Interviewer: The target is a phage-related protein from Xanthomonadaceae, possibly just one domain of it: MSADAIFADAAVDLFAEQGVPATVRRGKDAPVAVTIIVQRNQERLGNYGVAVSCVDTVAFLVAAWTPQSGDVVVWTDLLGTHTRKVDGLPANDGFVATAVLHG

The starting binder is a nanobody: QVQLQESGGGLVQAGGSLRLSCAASGSTSGIVVTGWYRQAPGKQRELVAAILAGNITFYANSVKGRFTISRDNAANTVYLQMNSLKPEDTAVYYCNVSQLDDDDDQEQYWGQGTQVTVSS

Folding the sequences together gives this model.
């Protein structure tokens, strides 16, 4: 098994265990069903390397969706229904892309 | 602006069924999710079911297999079919809608609620 196949399998396993169903939409395009991982209250470092805010993040399997700023993500969990926008440039390792959710 | 009207609540015996409706009117384009919540006396409001674009659905564990959420886009109406009702389902049921404007900023709207009472 290649290294890329090992990392892809690990990413799929992570999303199978921790992911929630969602839709993502870009502009006026039809929404796409995806599985996402949401993390809340992550520290965001400022210009001085000191935490200046907390942000929520959303992660996608790159094979399913590569997020861009302005994408609208909708999901539901025990806390309720959530509609949030992707903010800024995602961090992308080729298997998982992680973006900040606009406040 | 979106206005929501719930209907279909009432009194029913345990084991019975009810169908709730949430009709949306006004400027309804851009609705991205509709959810049903409920609040029993002395308890916090809780999400019961939701329907997203692409007919992706969510159900609270306490209602899975008994409740079904569906949508009629032509009528701008979302339904909650409630089967095998139990006394613990007694609550006021509220519809909630999230809508995006032209800038993809969201607004949420709530209905006034409809009472569901399940007697033993």
């Amino acid at each position: 098994m290649s290294a890329d196949a090992i990392f892809a399998d690990a990413a799929v396993d992570l999303f199978a265990e921790q992911g929630v169903p969602a839709t993502v939409r870009r502009g006026k395009d039809a929404p796409v069903a995806v599985t996402i991982i949401v993390q809340r209250n992550q520290e965001r470092l400022g210009n001085y390397g000191v935490a200046v805010s907390c942000v929520d993040t959303v992660a996608f399997l790159v094979a399913a969706w590569t997020p861009q700023s302005g994408d609208v993500v909708v999901w539901t969990d025990l806390l309720g229904t959530h509609t949030r926008k992707v903010d800024g440039l995602p961090a992308n390792d080729g298997f998982v892309a992680t973006a900040v959710l606009h406040g | 602006q979106v206005q929501l009207q719930e209907s279909g609540g009432g009194l029913v015996q345990a084991g019975g069924s009810l169908r709730l409706s949430c009709a949306a009117s006004g400027s309804t384009s851009g609705i991205v999710v509709t959810g049903w919540y409920r609040q029993a006396p002395g308890k916090q409001r809780e999400l019961v079911a939701a329907i997203l674009a692409g007919n992706i659905t969510f159900y609270a564990n306490s209602v899975k297999g008994r409740f079904t959420i569906s949508r009629d886009n032509a009528a701008n109406t979302v339904y909650l079919q409630m089967n095998s009702l139990k006394p613990e389902d007694t609550a006021v049921y509220y519809c909630n809608v999230s809508q995006l404007d032209d800038d993809d900023d969201q607004e949420q709207y709530w209905g006034q609620g409809t009472q569901v009472t399940v007697s033993s």

Where do they meet?

Designer: Mainly on the target's strands, at residues 21 to 25, 32 and 33, and 70 to 85, with Pro31 in an adjoining loop. Valines and threonines cover much of this surface, with Arg25 and Lys85 supplying positive charge. The binder uses all three CDR loops, plus framework residues Tyr37 and Leu47. Numbering is sequential along each chain, with no antibody scheme.

Every structure and outcome here is a computed prediction, and none comes from an experiment. Each variant is compared with the working design, the best one so far.

Interviewer: What happens with Val33→Thr in CDR1 and Gln106→His in CDR3?

Designer: A large predicted loss, with no reliable bound arrangement. In the working design, binder Val33 rests against target Val74 and Thr81, while Gln106 hydrogen-bonds to the backbone of target Thr83. Threonine's hydroxyl may suit that greasy contact poorly, and histidine may miss the bond. Either edit could be responsible.

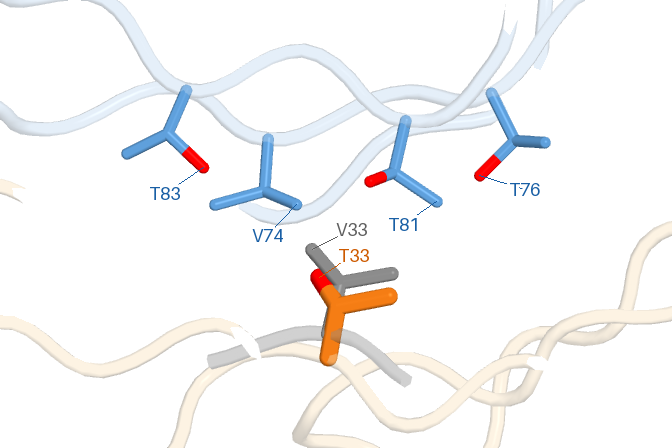
Val33→Thr near target Val74, Thr76, Thr81 and Thr83, with the old side chain gray, the new one orange and target residues blue. Dashes in these pictures mark polar contacts in a single prediction; the text counts only contacts that most of the models share.

Interviewer: And Leu52→Tyr with Phe58→Leu, both in CDR2?

Designer: This is expected to be a much weaker binder, and its position on the target becomes uncertain. Binder Leu52 normally sits against target Ala22, Thr23 and Val74, and Phe58 covers target Thr76, Asp77 and Leu78. Tyrosine might crowd the first patch, but the effects can't be separated.

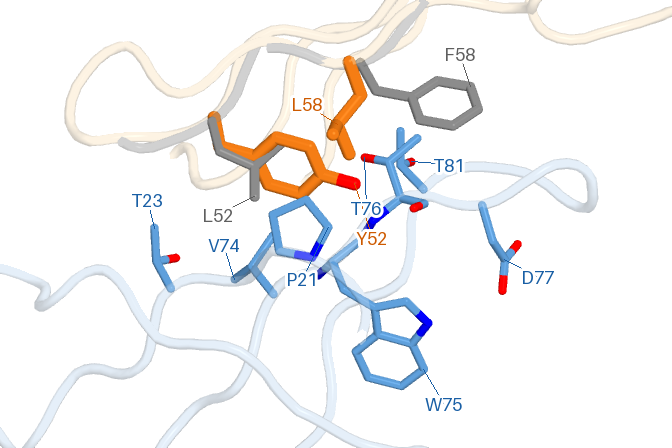
Leu52→Tyr and Phe58→Leu, overlaid on the earlier design's pose, near target Thr23, Val74, Thr76 and Asp77.

Interviewer: What about Ile56→Thr, also in CDR2?

Designer: The modelled interaction gets weaker. Isoleucine touches target Ala33, whereas threonine touches Pro21. Elsewhere, binder Val33 loses target Val74, Leu100 loses target Val72, and Tyr37 loses its hydrogen bond to the target's Thr81 backbone. The larger, nonpolar isoleucine may help seat the whole binder.

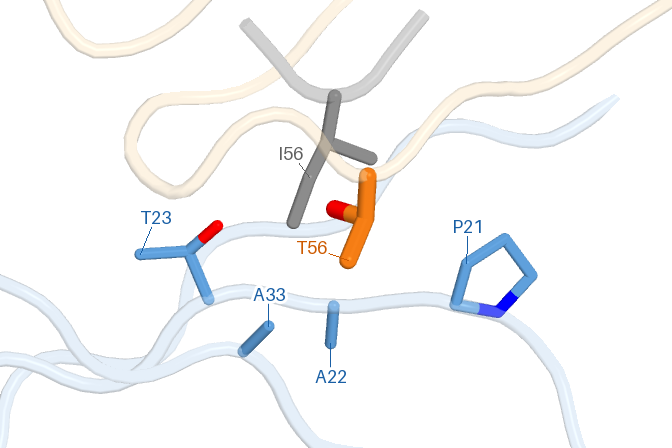
Ile56→Thr beside target Pro21, Ala22, Thr23 and Ala33.

Interviewer: How does Phe58→Asn fare?

Designer: It is expected to hurt badly. The ring's contacts with target Thr76, Asp77 and Leu78 give way to a complex that can't be placed with confidence. A polar amide is probably a poor replacement for nonpolar surface here.

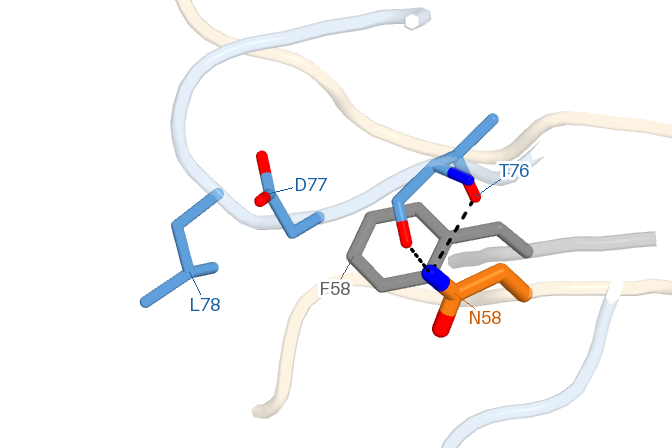
Phe58→Asn beside target Thr76, Asp77 and Leu78.

Interviewer: What does Val33→Tyr do?

Designer: It is predicted to diminish binding sharply, leaving no dependable structure of the complex. The binder's compact valine fits against target Val74 and Thr81, and I infer that a long aromatic side chain has too little room there.

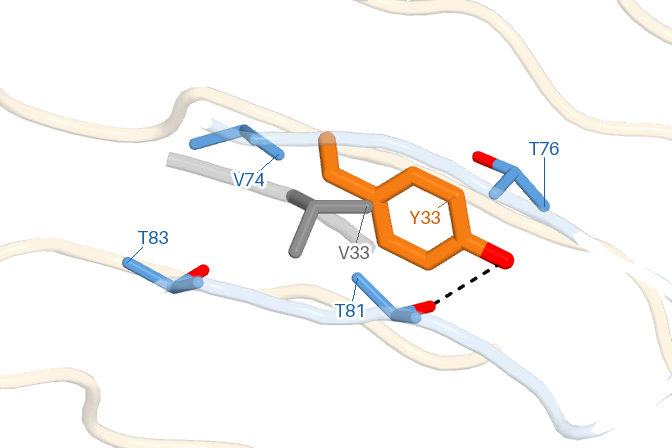
Val33→Tyr near target Val74, Thr76, Thr81 and Thr83.

Interviewer: And Leu52→Val together with Ile56→Val?

Designer: The modelled interaction gets much weaker, with no settled way of docking. Both edits keep the nonpolar character but remove a carbon. Binder residue 52 may then fall short of target Ala22, Thr23 and Val74, or residue 56 short of target Ala33, or both.

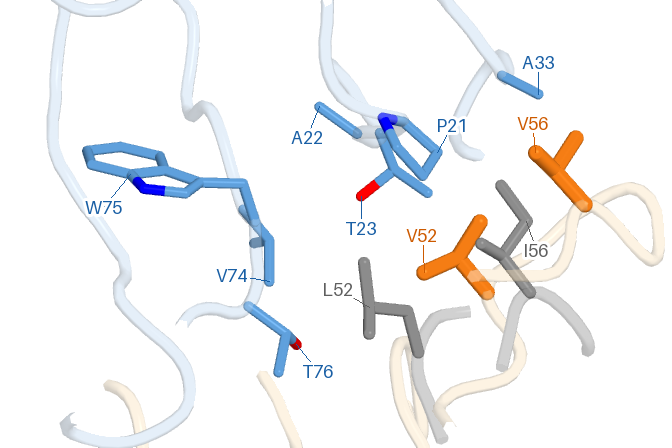
Leu52→Val and Ile56→Val near target Ala22, Thr23, Ala33 and Val74.

Interviewer: What about Ser98→Ala in CDR3?

Designer: A predicted gain, so this becomes the working design. Serine only grazes target Thr81 and Thr83, while alanine settles against Thr81. Binder Leu100 picks up target Thr83, and Gln106 gains a hydrogen bond to the target's Thr81 backbone. Some contacts disappear, including Tyr37's bond to that backbone. Removing the hydroxyl plausibly lets CDR3 lie more snugly on the strand.

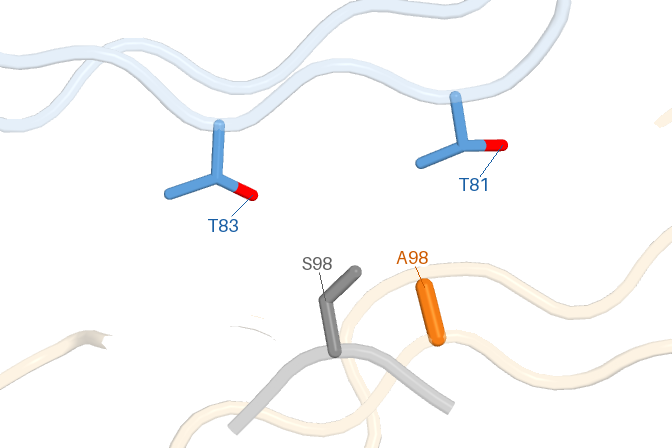
Ser98→Ala beside target Thr81 and Thr83.

Interviewer: How do Leu100→Gln and Asp104→Phe do, both in CDR3?

Designer: Together they are expected to hurt severely, and no trustworthy binding arrangement emerges. Beforehand, binder Leu100 leans on target Thr83, and Asp104 touches target Val72 and forms a salt bridge with Arg25. The pair makes a nonpolar contact polar and removes a complementary charge, and either could matter.

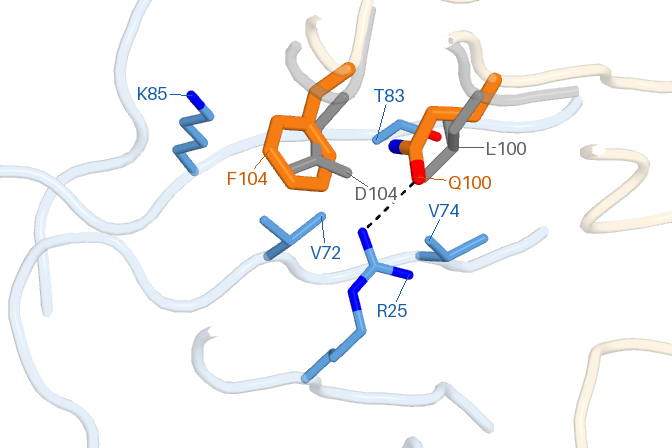
Leu100→Gln and Asp104→Phe near target Arg25, Val72, Thr83 and Lys85.

Interviewer: And Gly54→Leu with Phe58→Pro, in CDR2?

Designer: That pair is predicted to boost binding, and both edits join the working design. Glycine has no lasting contact, but leucine reaches target Val32 and Ala33. Proline keeps target Thr76 while giving up Asp77 and Leu78. Binder Tyr37 regains its bond to the target's Thr81 backbone, as Gln106 loses its own and Ala98 loses contact with Thr81.

The added nonpolar contact may outweigh the lost ring, though neither edit can be credited alone. At least alongside Leu54, position 58 needn't be aromatic.

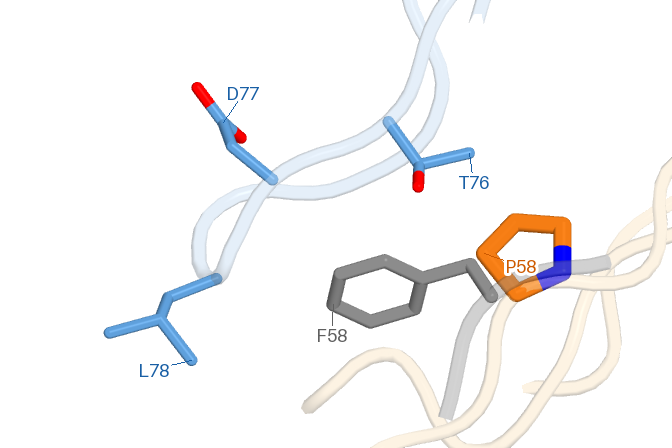
Phe58→Pro beside target Thr76, Asp77 and Leu78.

Interviewer: What comes of Leu52→Met in CDR2 with Asp102→Tyr in CDR3?

Designer: A large predicted loss. Methionine retains target Ala22 and Val74 but misses Thr23. Tyr102 makes a backbone hydrogen bond with target Lys28, where aspartate has no stable contact. The binder also shifts, taking its Val32 and Val33 off target Val74 and breaking Tyr37's bond to target Thr81. The new bond seems poor compensation, though either edit could cause the shift.

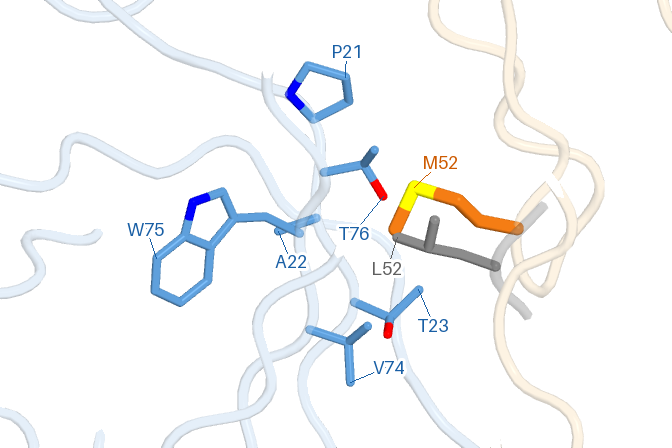
Leu52→Met near target Ala22, Thr23 and Val74.

Interviewer: What about Leu54→Tyr with Asn96→Gly, at the base of CDR3?

Designer: The variant is expected to be a far weaker binder, and its placement is unresolved. Binder Leu54 fits against target Val32 and Ala33, while Asn96 only brushes target Thr81. Tyrosine may be too bulky, or glycine may loosen CDR3.

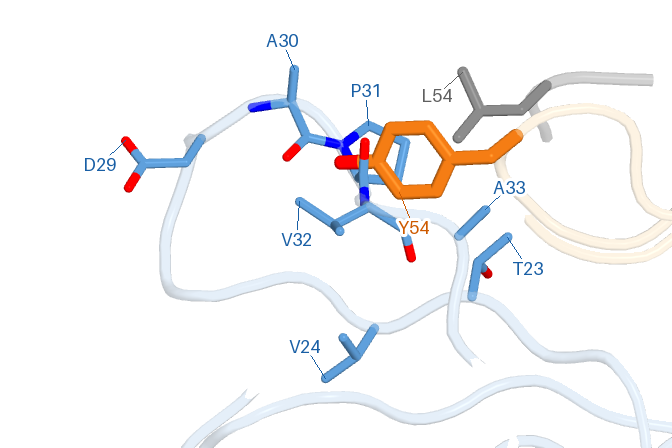
Leu54→Tyr, overlaid on the earlier design's pose, near target Pro31, Val32 and Ala33.

Interviewer: And Ala53→Glu in CDR2?

Designer: The modelled interaction gets stronger, and the edit is carried forward. Glutamate preserves alanine's contact with target Pro31 and adds a salt bridge to target Arg25. Binder Leu54 now reaches Pro31 too. Meanwhile, binder Asp104 loses its bridge to Arg25, so the arginine changes partners. Pairing it with CDR2 may anchor that loop better.

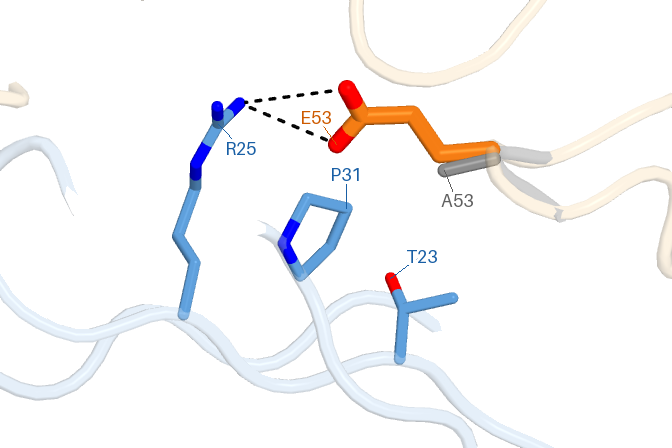
Ala53→Glu beside target Thr23, Arg25 and Pro31.

Interviewer: What does Ser29→Phe do in CDR1?

Designer: It is expected to hurt. Neither serine nor phenylalanine holds a contact with the target, so the contacts don't explain this result.

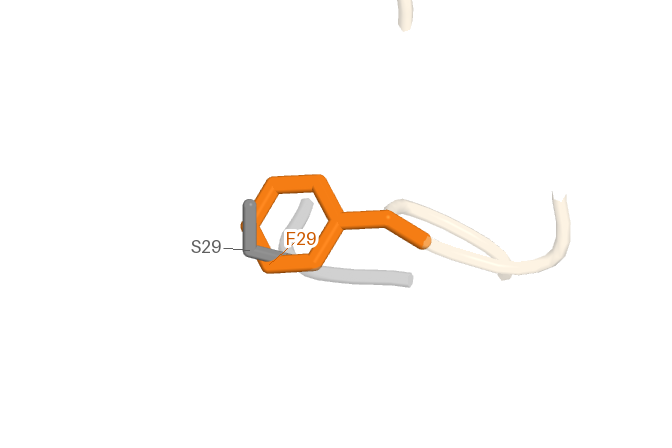
Ser29→Phe, with no target residue close enough to be drawn.

Interviewer: How about Leu54→Gly with Asn96→Lys?

Designer: The modelled interaction weakens greatly. Glycine gives up leucine's hold on target Pro31, Val32 and Ala33, although binder Ile56 gains target Ala22. Lysine, like asparagine, only skims target Thr81. The lost leucine contacts are a plausible cause, but a long, charged side chain at binder position 96 could also be costly.

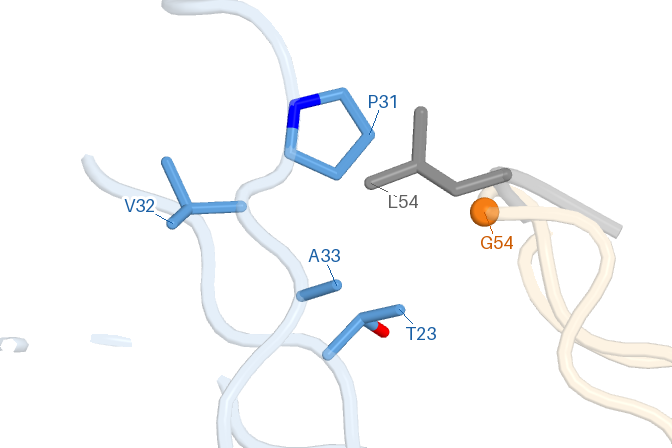
Leu54→Gly near target Thr23, Pro31, Val32 and Ala33.

Interviewer: And Asp105→Thr in CDR3?

Designer: That is predicted to diminish binding. Aspartate forms a salt bridge with target Lys85, whereas the neutral threonine finds no lasting partner. With this edit made alone, the charge pairing is the likely explanation.

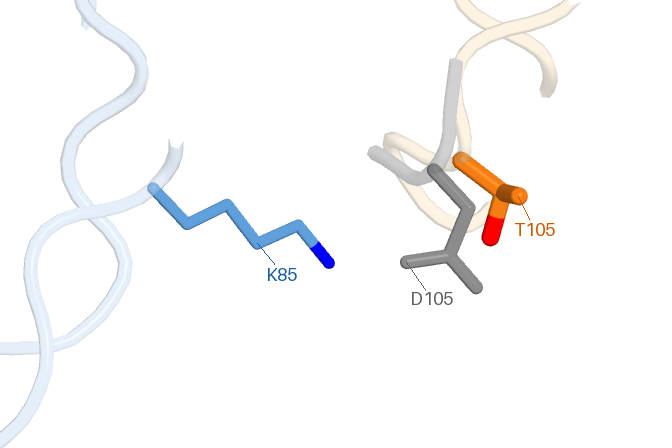
Asp105→Thr beside target Lys85.

Interviewer: What happens with Leu100→Asp?

Designer: A predicted loss. The residue trades its contact with target Val72 for a salt bridge to target Arg25, and the binder moves. Its Leu47 comes off target Thr76 and Gly80, and its Tyr37 switches from the target's Thr81 backbone to that of Asp77 and Gly80. The salt bridge apparently doesn't repay the lost nonpolar contact and altered seating.

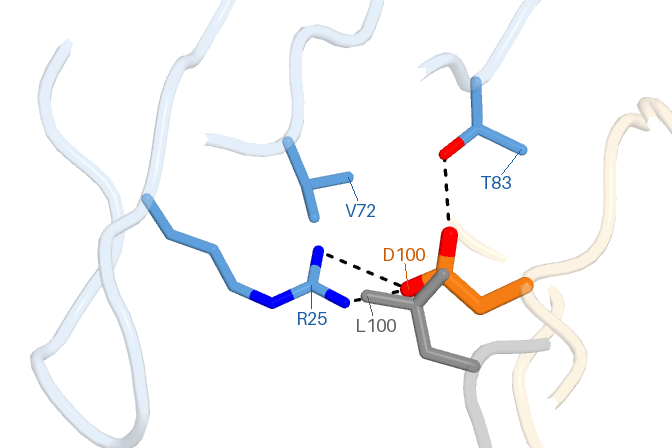
Leu100→Asp near target Arg25, Val72 and Thr83.

Interviewer: What about Gly35→Asn in CDR1?

Designer: It is expected to hurt considerably. Glycine hardly meets target Thr81, while asparagine hydrogen-bonds to both Thr76 and Thr81. A few other contacts appear too, but binder Val33 loses target Val74, and binder Tyr37 and Leu47 lose contact with target Gly80. I suspect the added side chain acts as a wedge where glycine allows a close approach.

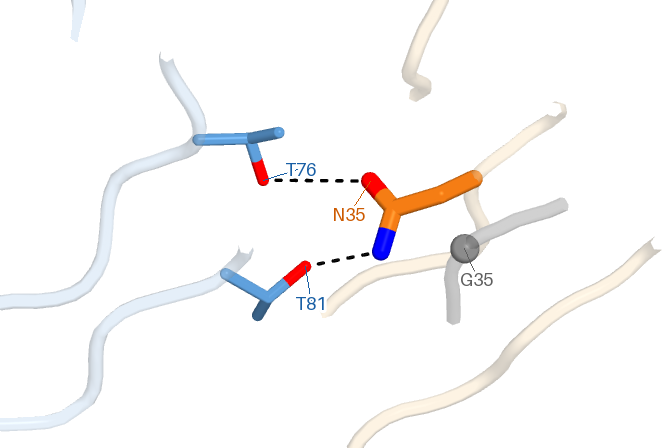
Gly35→Asn beside target Thr76 and Thr81.

Interviewer: And Asp103→Gln in CDR3?

Designer: Predicted binding is essentially unchanged, and the working design keeps aspartate. Both residues make a backbone hydrogen bond with target Lys85, which probably explains why this side chain matters less than that of binder Asp105.

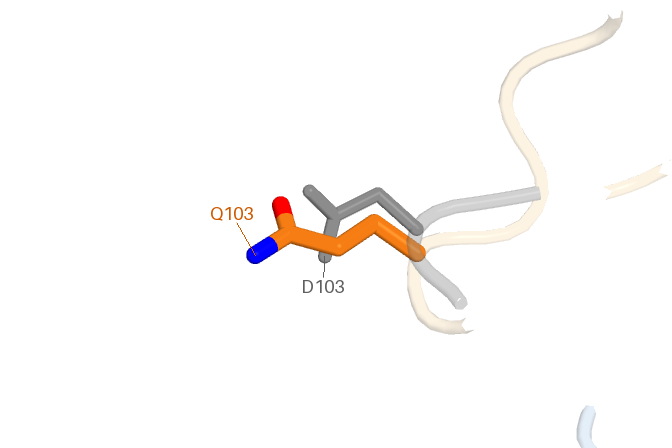
Asp103→Gln, with no target residue close enough to be drawn.

Interviewer: Which design comes out best overall?

Designer: The one carrying Ala53→Glu, Gly54→Leu, Phe58→Pro and Ser98→Ala. It is expected to be a much stronger binder than the start, and its interface is modelled with confidence. Its sequence is: QVQLQESGGGLVQAGGSLRLSCAASGSTSGIVVTGWYRQAPGKQRELVAAILELNITPYANSVKGRFTISRDNAANTVYLQMNSLKPEDTAVYYCNVAQLDDDDDQEQYWGQGTQVTVSS

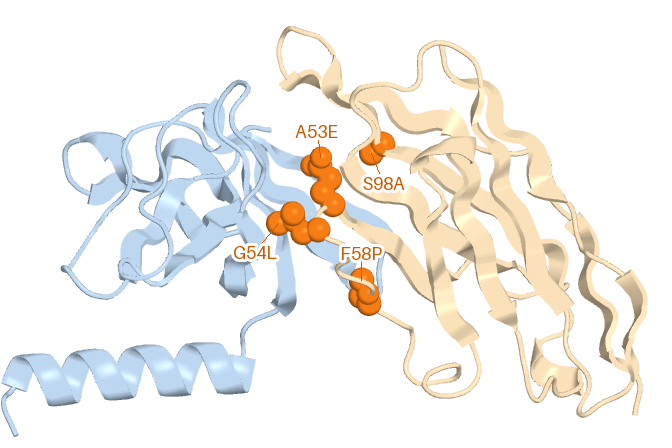
The whole final complex, with the target pale blue, the binder pale orange and side chains that differ from the start as orange spheres.

Interviewer: So what does this target want from a binder?

Designer: The predictions favor closely fitting aliphatic side chains across the strands. That means binder Val33 against target Val74 and Thr81, Leu52 against Ala22, Thr23 and Val74, Ile56 against Pro21 and Ala33, and Leu100 against Val72. Binder Leu54 extends the patch over target Pro31 to Ala33, with Pro58 on target Thr76. The evidence for positions 52 and 54 comes only from paired edits.

They also favor acidic partners for the target's positive charges: Glu53 for Arg25 and Asp105 for Lys85. Near target Thr81, small binder residues do best, with glycine at 35 and alanine at 98. Binder Tyr37 and Gln106 supply hydrogen bonds to the target's backbone at Thr81 and Thr83, and Leu47 covers target Thr76, Gly80 and Thr81.

They argue against aromatic residues at binder positions 29 and 33, and against polar replacements at 56, 58 and 100. Above all, avoid adding a hydrogen bond or salt bridge at the expense of the surrounding nonpolar fit.